# Changing a minibinder against the protease Prp

A methionine sits in the middle of a helical face of Prp, the ribosomal-processing cysteine protease from Selenomonas. Small nonpolar side chains surround it, and charged ones lie farther out. This face is the target site for a 71-residue minibinder.

Target sequence: MVRYRFTERRGRAYMRITGHASEDGAPAGQNIVCAAISAVADMVYAGCTHFDKSAEVKEAAGDMFVSCRLMAETRGIMQAARLELSRIEEKYPYCFEGGLRNEGQDDQAL

Starting binder: MSLTEAEFRQILSAFASEIRRFDDETLLRFFRRLERRSEDGELVDVLRRFLAENIGRDPATVDAIAERALA

Predicted complex (target, then binder):
Amino acid sequence: MVRYRFTERRGRAYMRITGHASEDGAPAGQNIVCAAISAVADMVYAGCTHFDKSAEVKEAAGDMFVSCRLMAETRGIMQAARLELSRIEEKYPYCFEGGLRNEGQDDQAL
Amino acid sequence: MSLTEAEFRQILSAFASEIRRFDDETLLRFFRRLERRSEDGELVDVLRRFLAENIGRDPATVDAIAERALA
């Protein structure tokens, strides 16, 4: 399962995405979610390093992280990423662990 | 398993205003990251078309950047 967090602190913006959306034998939807999350992360990496040359990027298996200065441009990138990950989560709620869980778990049978 | 074109275009559209401000070097880095995730260059082709059609960049310039990412 995937967990994501966006924070702003002391003039810096942070994105962290942890976990895995897919497993061995996972349904095609879960594989798509992993690819979608990676695409969002790639955009954040490219955008934040474009606007802030001091941006810190760390990428490991099951742990994607960006830290950069908080400015209009990097806030815009982080905000778009957060909303897009939220949209993906609404479509594939079983792939995510959630502090911001919606009612999708209880409503899947509808 | 690869991301569908429709899903990837949705993601690109969410970042369109930021993408418009990228320079050629930033686009090259983005193409290179995408290349590592795309088996037949499918997502690279989607990005190439998005930049030309939706962002309005010069297609020849976009193609040159995409080719450099393959090298």

All structures and binding outcomes here are computed predictions, not measurements. The binder lays its first two helices against the site. Each step makes several changes to the current lead, the best binder so far, and is compared with it.

## Step 1: p.Phe8Trp/p.Phe15Arg

Does p.Phe8Trp/p.Phe15Arg leave predicted binding intact?

Result: No, it severely impairs it. Binder Phe8 rests on target Ala39, while Phe15 sits among the target's Met43, Ile77, Ala80 and Ala81. The variant cannot be placed reliably. Burying a charge in that greasy pocket is a likely cause, though the larger tryptophan may contribute.

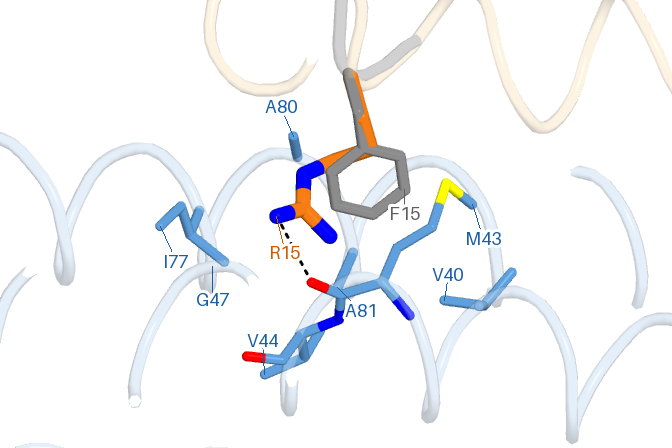
The p.Phe15Arg change among target Met43, Ile77, Ala80 and Ala81, with the old side chain gray, the new one orange and target residues blue. Only one of the repeated predictions is pictured each time, with dashes for its possible hydrogen bonds; only those that persist from model to model count as bonds in the text.

## Step 2: p.Asp23Glu/p.Arg37Glu

Is predicted binding diminished in the p.Asp23Glu/p.Arg37Glu variant?

Result: Yes, greatly, and no dependable complex emerges. In the lead, Asp23 touches target His50, and Arg37 forms salt bridges with target Asp42 and Glu59. Glutamate at 37 would probably turn that attraction into repulsion.

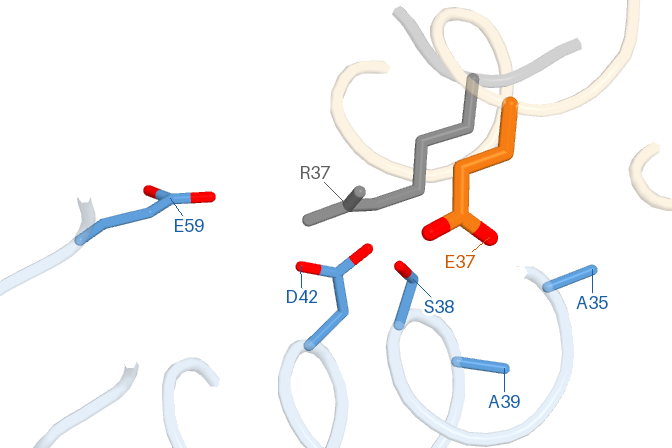
The p.Arg37Glu change beside target Ser38, Asp42 and Glu59.

## Step 3: p.Glu7Tyr/p.Leu12Val

What is the net effect of p.Glu7Tyr/p.Leu12Val?

Result: A large loss in predicted binding, with the binder's position left uncertain. Tyrosine cannot reproduce Glu7's salt bridges to target Arg87 and Lys91. Binder Leu12 only grazes target Met43, but valine is a poorer helix former, so either change could matter.

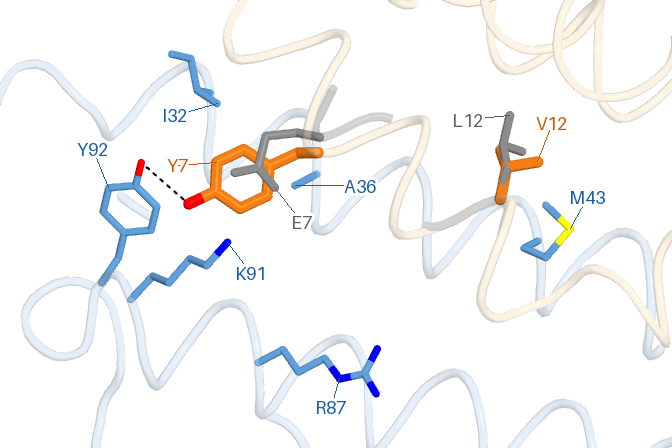
The p.Glu7Tyr/p.Leu12Val changes with target Met43, Arg87 and Lys91.

## Step 4: p.Ile19Val/p.Arg21Lys/p.Arg36Leu

Does p.Ile19Val/p.Arg21Lys/p.Arg36Leu raise predicted binding?

Result: It doesn't; it lowers it sharply. In the lead, Ile19 touches target Met43, Arg21 pairs with target Glu73, and Arg36 makes no lasting contact. The variant finds no convincing fit, which these contacts hardly explain, since both interface changes are conservative.

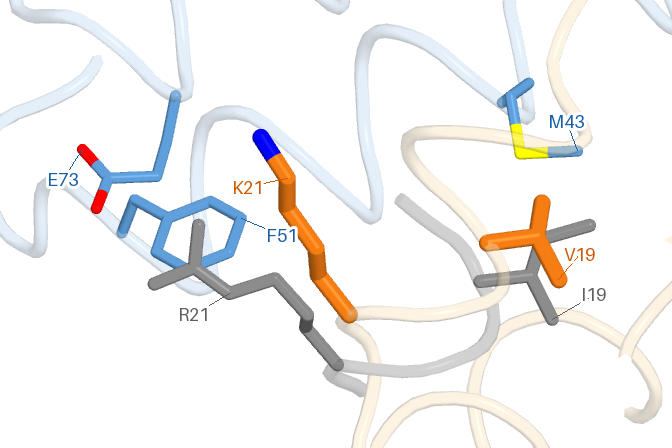
The p.Ile19Val/p.Arg21Lys changes with target Met43, Phe51 and Glu73.

## Step 5: p.Ala14Ile/p.Asp23Val

Does predicted binding survive p.Ala14Ile/p.Asp23Val intact?

Result: No, it is badly impaired, and the arrangement is unresolved. Binder Ala14 lies against target Glu84, where isoleucine may lack room. Binder Asp23 sits just before the second helix, where aspartate often caps the backbone, something valine cannot do.

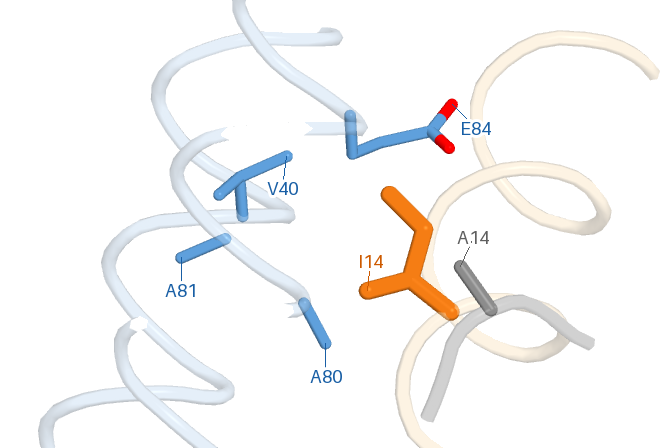
The p.Ala14Ile change laid onto the earlier pose, near target Val40, Ala80 and Glu84.

## Step 6: p.Leu3Ile/p.Leu34Val

Is binding expected to diminish with p.Leu3Ile/p.Leu34Val?

Result: No, it stays about the same. Binder Ile3 keeps leucine's contacts with target Ala35 and Ala36 and adds Ile32, while binder Ile11 picks up target Ala39. Position 34 skims target Asp42 either way. These nonpolar swaps seem tolerated, but they are not carried forward.

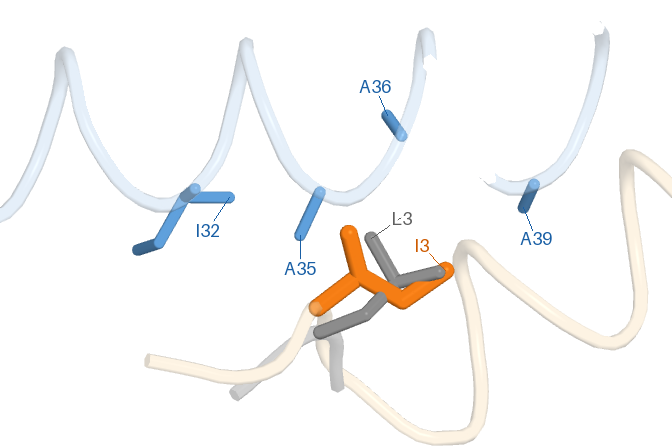
The p.Leu3Ile change beside target Ile32, Ala35 and Ala36.

## Step 7: p.Gln10Lys/p.Asp23Gln

What does p.Gln10Lys/p.Asp23Gln do on balance?

Result: It brings a large net loss in predicted binding. Binder Gln10 leans on target Arg87, whereas Lys10 merely brushes target Glu84, perhaps repelled by the arginine. Binder Gln23 still touches target His50, so any cost there may come from the loop's own geometry.

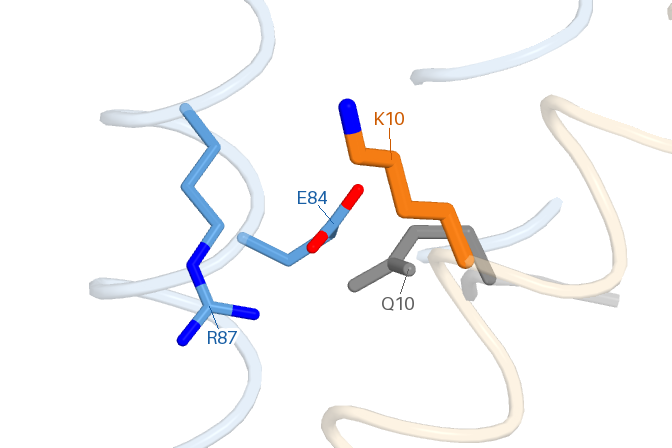
The p.Gln10Lys change with target Glu84 and Arg87.

## Step 8: p.Met1Val/p.Leu12Ile

Does p.Met1Val/p.Leu12Ile raise modelled binding?

Result: It doesn't; it lowers it. Binder Met1 reaches target Ala28, Asn31 and Ile32, but the shorter valine keeps only Ile32. Binder Ile12 also loses leucine's faint touch on target Met43. Lost reach at either position could be responsible.

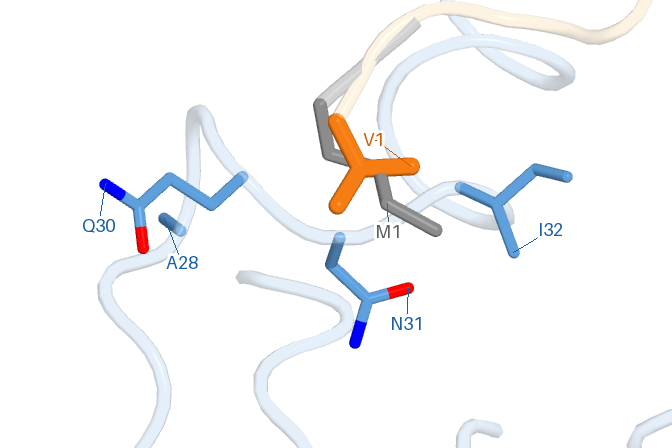
The p.Met1Val change near target Ala28, Asn31 and Ile32.

## Step 9: p.Leu12Gly/p.Arg29Gln/p.Arg33Phe

Does p.Leu12Gly/p.Arg29Gln/p.Arg33Phe leave computed binding intact?

Result: No, it impairs it greatly, leaving no trustworthy complex. Binder Arg29 hydrogen-bonds to target Thr49, and Arg33 forms salt bridges with target Asp42 and Glu59. Phenylalanine cannot pair with those acids, and glycine may also loosen the first helix.

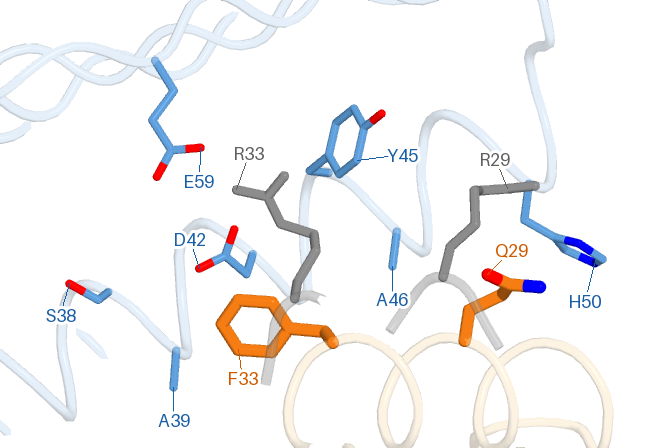
The p.Arg29Gln/p.Arg33Phe changes with target Asp42, Tyr45, His50 and Glu59.

## Step 10: p.Leu3Tyr/p.Ala14Ser

Is predicted binding diminished in the p.Leu3Tyr/p.Ala14Ser variant?

Result: Yes, drastically, and the binder has no clear placement. Tyrosine may be too bulky where Leu3 meets target Ala35 and Ala36. Serine, replacing the alanine beside target Glu84, is more polar and less inclined to form a helix.

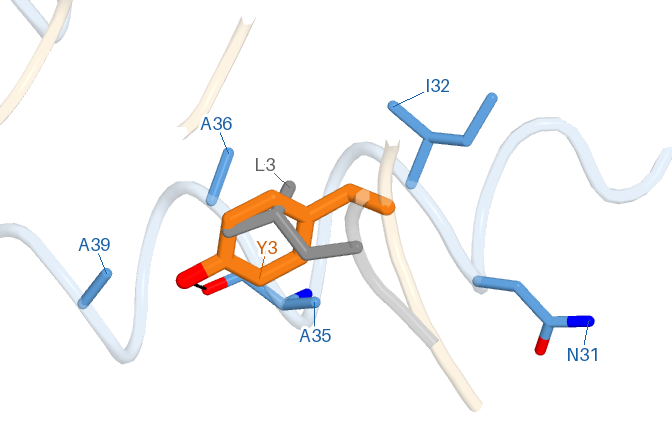
The p.Leu3Tyr change beside target Ile32, Ala35 and Ala36.

## Step 11: p.Phe30Pro/p.Leu34Phe/p.Arg37Val

What is the net effect of p.Phe30Pro/p.Leu34Phe/p.Arg37Val?

Result: A heavy loss in predicted binding, without a credible fit. Binder Phe30 covers target Asp42, Met43 and Ala46, and proline probably disrupts the helix there. Valine also removes the charge behind Arg37's salt bridges. The part played by position 34 cannot be separated here.

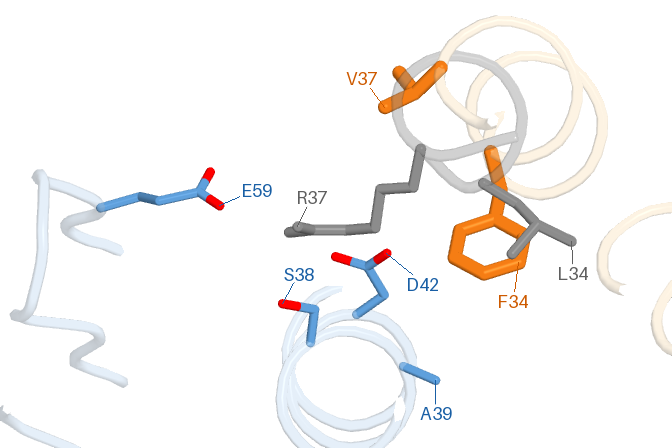
The p.Leu34Phe/p.Arg37Val changes laid onto the earlier pose, near target Ser38, Asp42 and Glu59.

## Step 12: p.Met1Leu/p.Glu7Asp/p.Phe8Trp

Does p.Met1Leu/p.Glu7Asp/p.Phe8Trp raise predicted binding?

Result: It doesn't; it lowers it steeply, and the new contacts cannot be read. Aspartate may fall short of target Arg87 and Lys91, tryptophan may crowd target Ala39, and leucine may not match methionine's reach toward target Ala28.

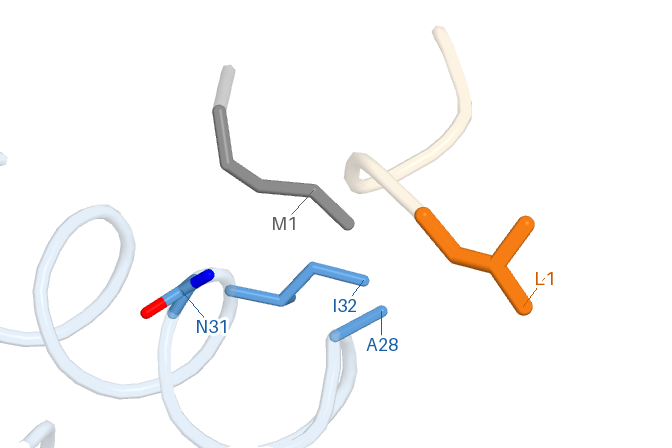
The p.Met1Leu change laid onto the earlier pose, near target Ala28, Asn31 and Ile32.

## Step 13: p.Ile11Val/p.Arg21His

Does p.Ile11Val/p.Arg21His leave modelled binding intact?

Result: No, it impairs it. Binder Val11 keeps target Val40 but trades Ala36 for Ala39 and Glu84. Histidine loses Arg21's salt bridge to target Glu73. Binder Gln10 also leaves target Arg87, and binder Phe15 exchanges target Ile77 for Val40 and Val44, suggesting that the first helix settles differently.

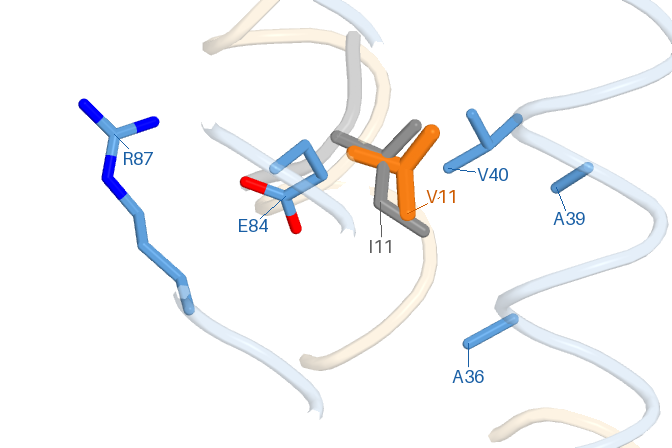
The p.Ile11Val change among target Ala36, Ala39, Val40 and Glu84.

## Step 14: p.Phe8Met/p.Gln10His/p.Glu18Phe

Is predicted binding diminished in the p.Phe8Met/p.Gln10His/p.Glu18Phe variant?

Result: No; it is greatly enhanced, and this becomes the current lead. Binder Glu18 touches only target Ile77, whereas Phe18 spreads across the target's Phe51, Glu73, Gly76 and Ile77. A ring plausibly suits this largely nonpolar patch better than an acid placed near another acid.

Binder His10 adds a hydrogen bond to target Arg87, and Met8 retains the contact with target Ala39. Position 18 shows the most visible difference, but the three changes share the credit.

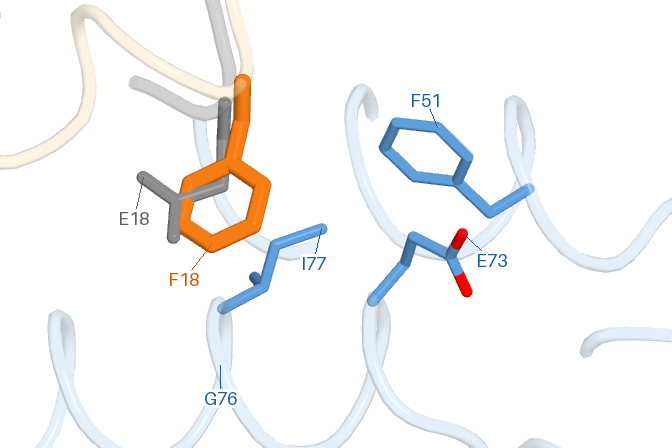
The p.Glu18Phe change with target Phe51, Glu73, Gly76 and Ile77.

## Step 15: p.Phe30Leu/p.Ile65Leu

What is the net effect of adding p.Phe30Leu/p.Ile65Leu to the current lead?

Result: A net gain in predicted binding, and both changes are carried forward. Binder Leu30 keeps phenylalanine's contacts with target Asp42, Met43 and Ala46, while position 65, in the fourth helix, stays off the interface.

Elsewhere, binder His10 gains a hydrogen bond to target Glu84, and binder Ile11 reaches target Ala39. Target Met43 now meets binder Leu12 and parts from Ile19 and Phe22. The smaller leucine may let the helices settle better, though an internal effect of Leu65 is also possible.

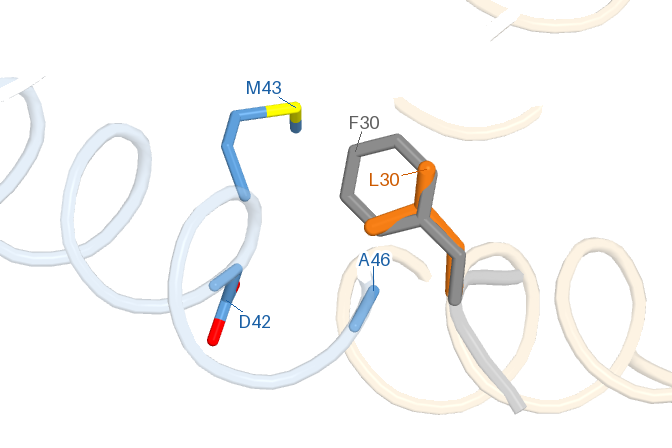
The p.Phe30Leu change against target Asp42, Met43 and Ala46.

## Step 16: p.Phe15Ile/p.Leu34Asn

Does p.Phe15Ile/p.Leu34Asn raise computed binding?

Result: It doesn't; it lowers it severely, and no reliable arrangement remains. Isoleucine probably cannot fill Phe15's pocket between target Met43 and Ile77. Binder Leu34 has little target contact, but polar asparagine could destabilize its helix.

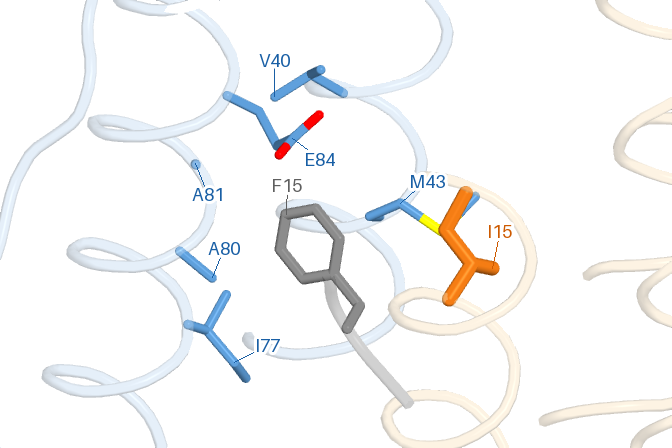
The p.Phe15Ile change laid onto the earlier pose, among target Met43, Ile77, Ala80 and Ala81.

## Step 17: p.Leu3Ile/p.Arg21Met

Does p.Leu3Ile/p.Arg21Met leave predicted binding intact?

Result: Yes, essentially untouched, and the lead stands. Binder Ile3 still meets target Ala35 and Ala36. Met21 loses the salt bridge to target Glu73 but keeps the contact with target Phe51 and the backbone hydrogen bond to target His50. That salt bridge appears dispensable in this lead.

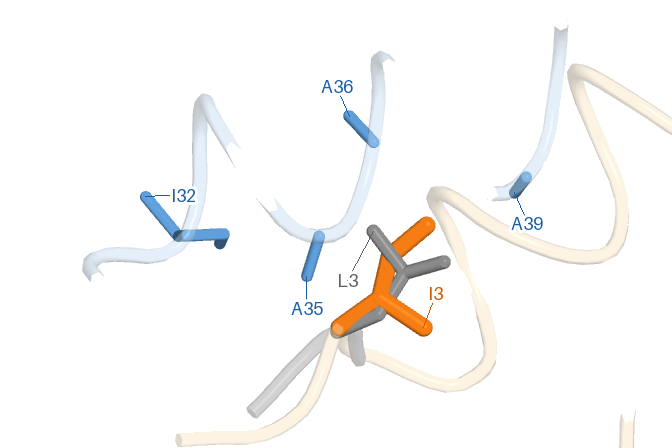
The p.Leu3Ile change near target Ile32, Ala35, Ala36 and Ala39.

## Step 18: p.Ala14Tyr/p.Leu30Val/p.Leu34Asn

Is binding expected to diminish with p.Ala14Tyr/p.Leu30Val/p.Leu34Asn?

Result: Yes, greatly, with no well-defined complex. Tyrosine may overfill alanine's space beside target Glu84, valine may cover target Met43 and Ala46 less well, and asparagine again replaces a helix-friendly leucine. Any of these could contribute.

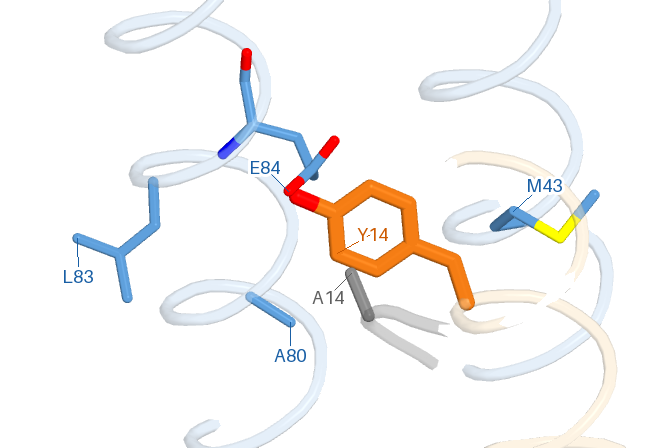
The p.Ala14Tyr change laid onto the earlier pose, near target Ala80, Leu83 and Glu84.

## Step 19: p.Leu3Met/p.Leu34Phe

What is the net effect of p.Leu3Met/p.Leu34Phe?

Result: Essentially none on predicted binding, so neither change is kept. Binder Met3 gives up target Ala35 and Ala36 and only grazes Ile32, but binder Met8 takes over both alanines. Phe34 reaches target Asp42 and Met43, and binder Ile19 regains Met43. The gains and losses may cancel.

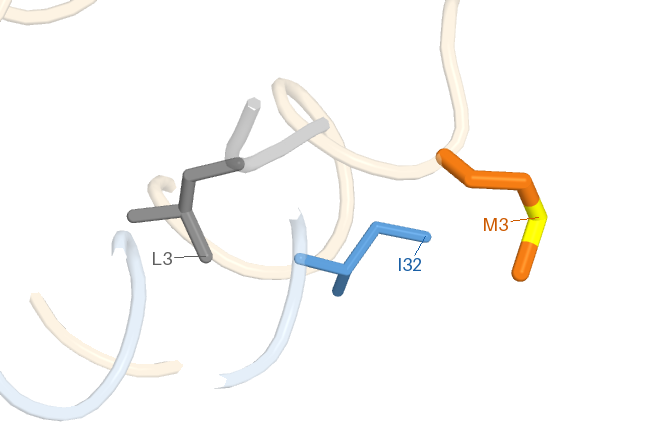
The p.Leu3Met change near target Ile32, with the old binder laid onto the new pose.

## The overall lead: p.Phe8Met/p.Gln10His/p.Glu18Phe/p.Phe30Leu/p.Ile65Leu

The best design combines steps 14 and 15. It is predicted to bind far better than the starting binder, with a confidently modelled interface.

Final binder: MSLTEAEMRHILSAFASFIRRFDDETLLRLFRRLERRSEDGELVDVLRRFLAENIGRDPATVDALAERALA

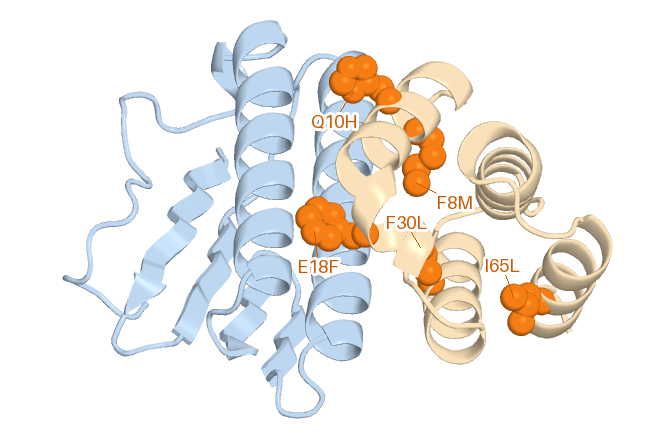
The whole final complex, with the target pale blue, the binder pale orange and side chains that differ from the start as orange spheres.

## What this target wants

The predictions favor a nonpolar center around target Met43, with polar partners along the edge. Because changes always come in groups, each positional preference is an inference.

At the center, they favor binder Phe15 in the pocket by target Met43 and Ile77, Phe18 beside target Phe51, and Leu30 over target Met43 and Ala46. The binder's Met8, Ile11, Leu12 and small Ala14 complete that face. At the edge, they favor binder Arg33 and Arg37 facing the acidic patch around target Asp42, and His10 hydrogen-bonding to target Glu84 and Arg87. Binder Asp23 is worth keeping, since every variant replacing it fares far worse.

There is some latitude: binder position 3 accepts isoleucine or methionine, 34 accepts valine or phenylalanine, and 21 accepts methionine, all without predicted gain. The predictions argue against replacing Phe15 or Ala14, placing tryptophan at 8, removing the positive charge at 33 or 37, and putting poor helix formers such as glycine, proline or asparagine into the two contact helices.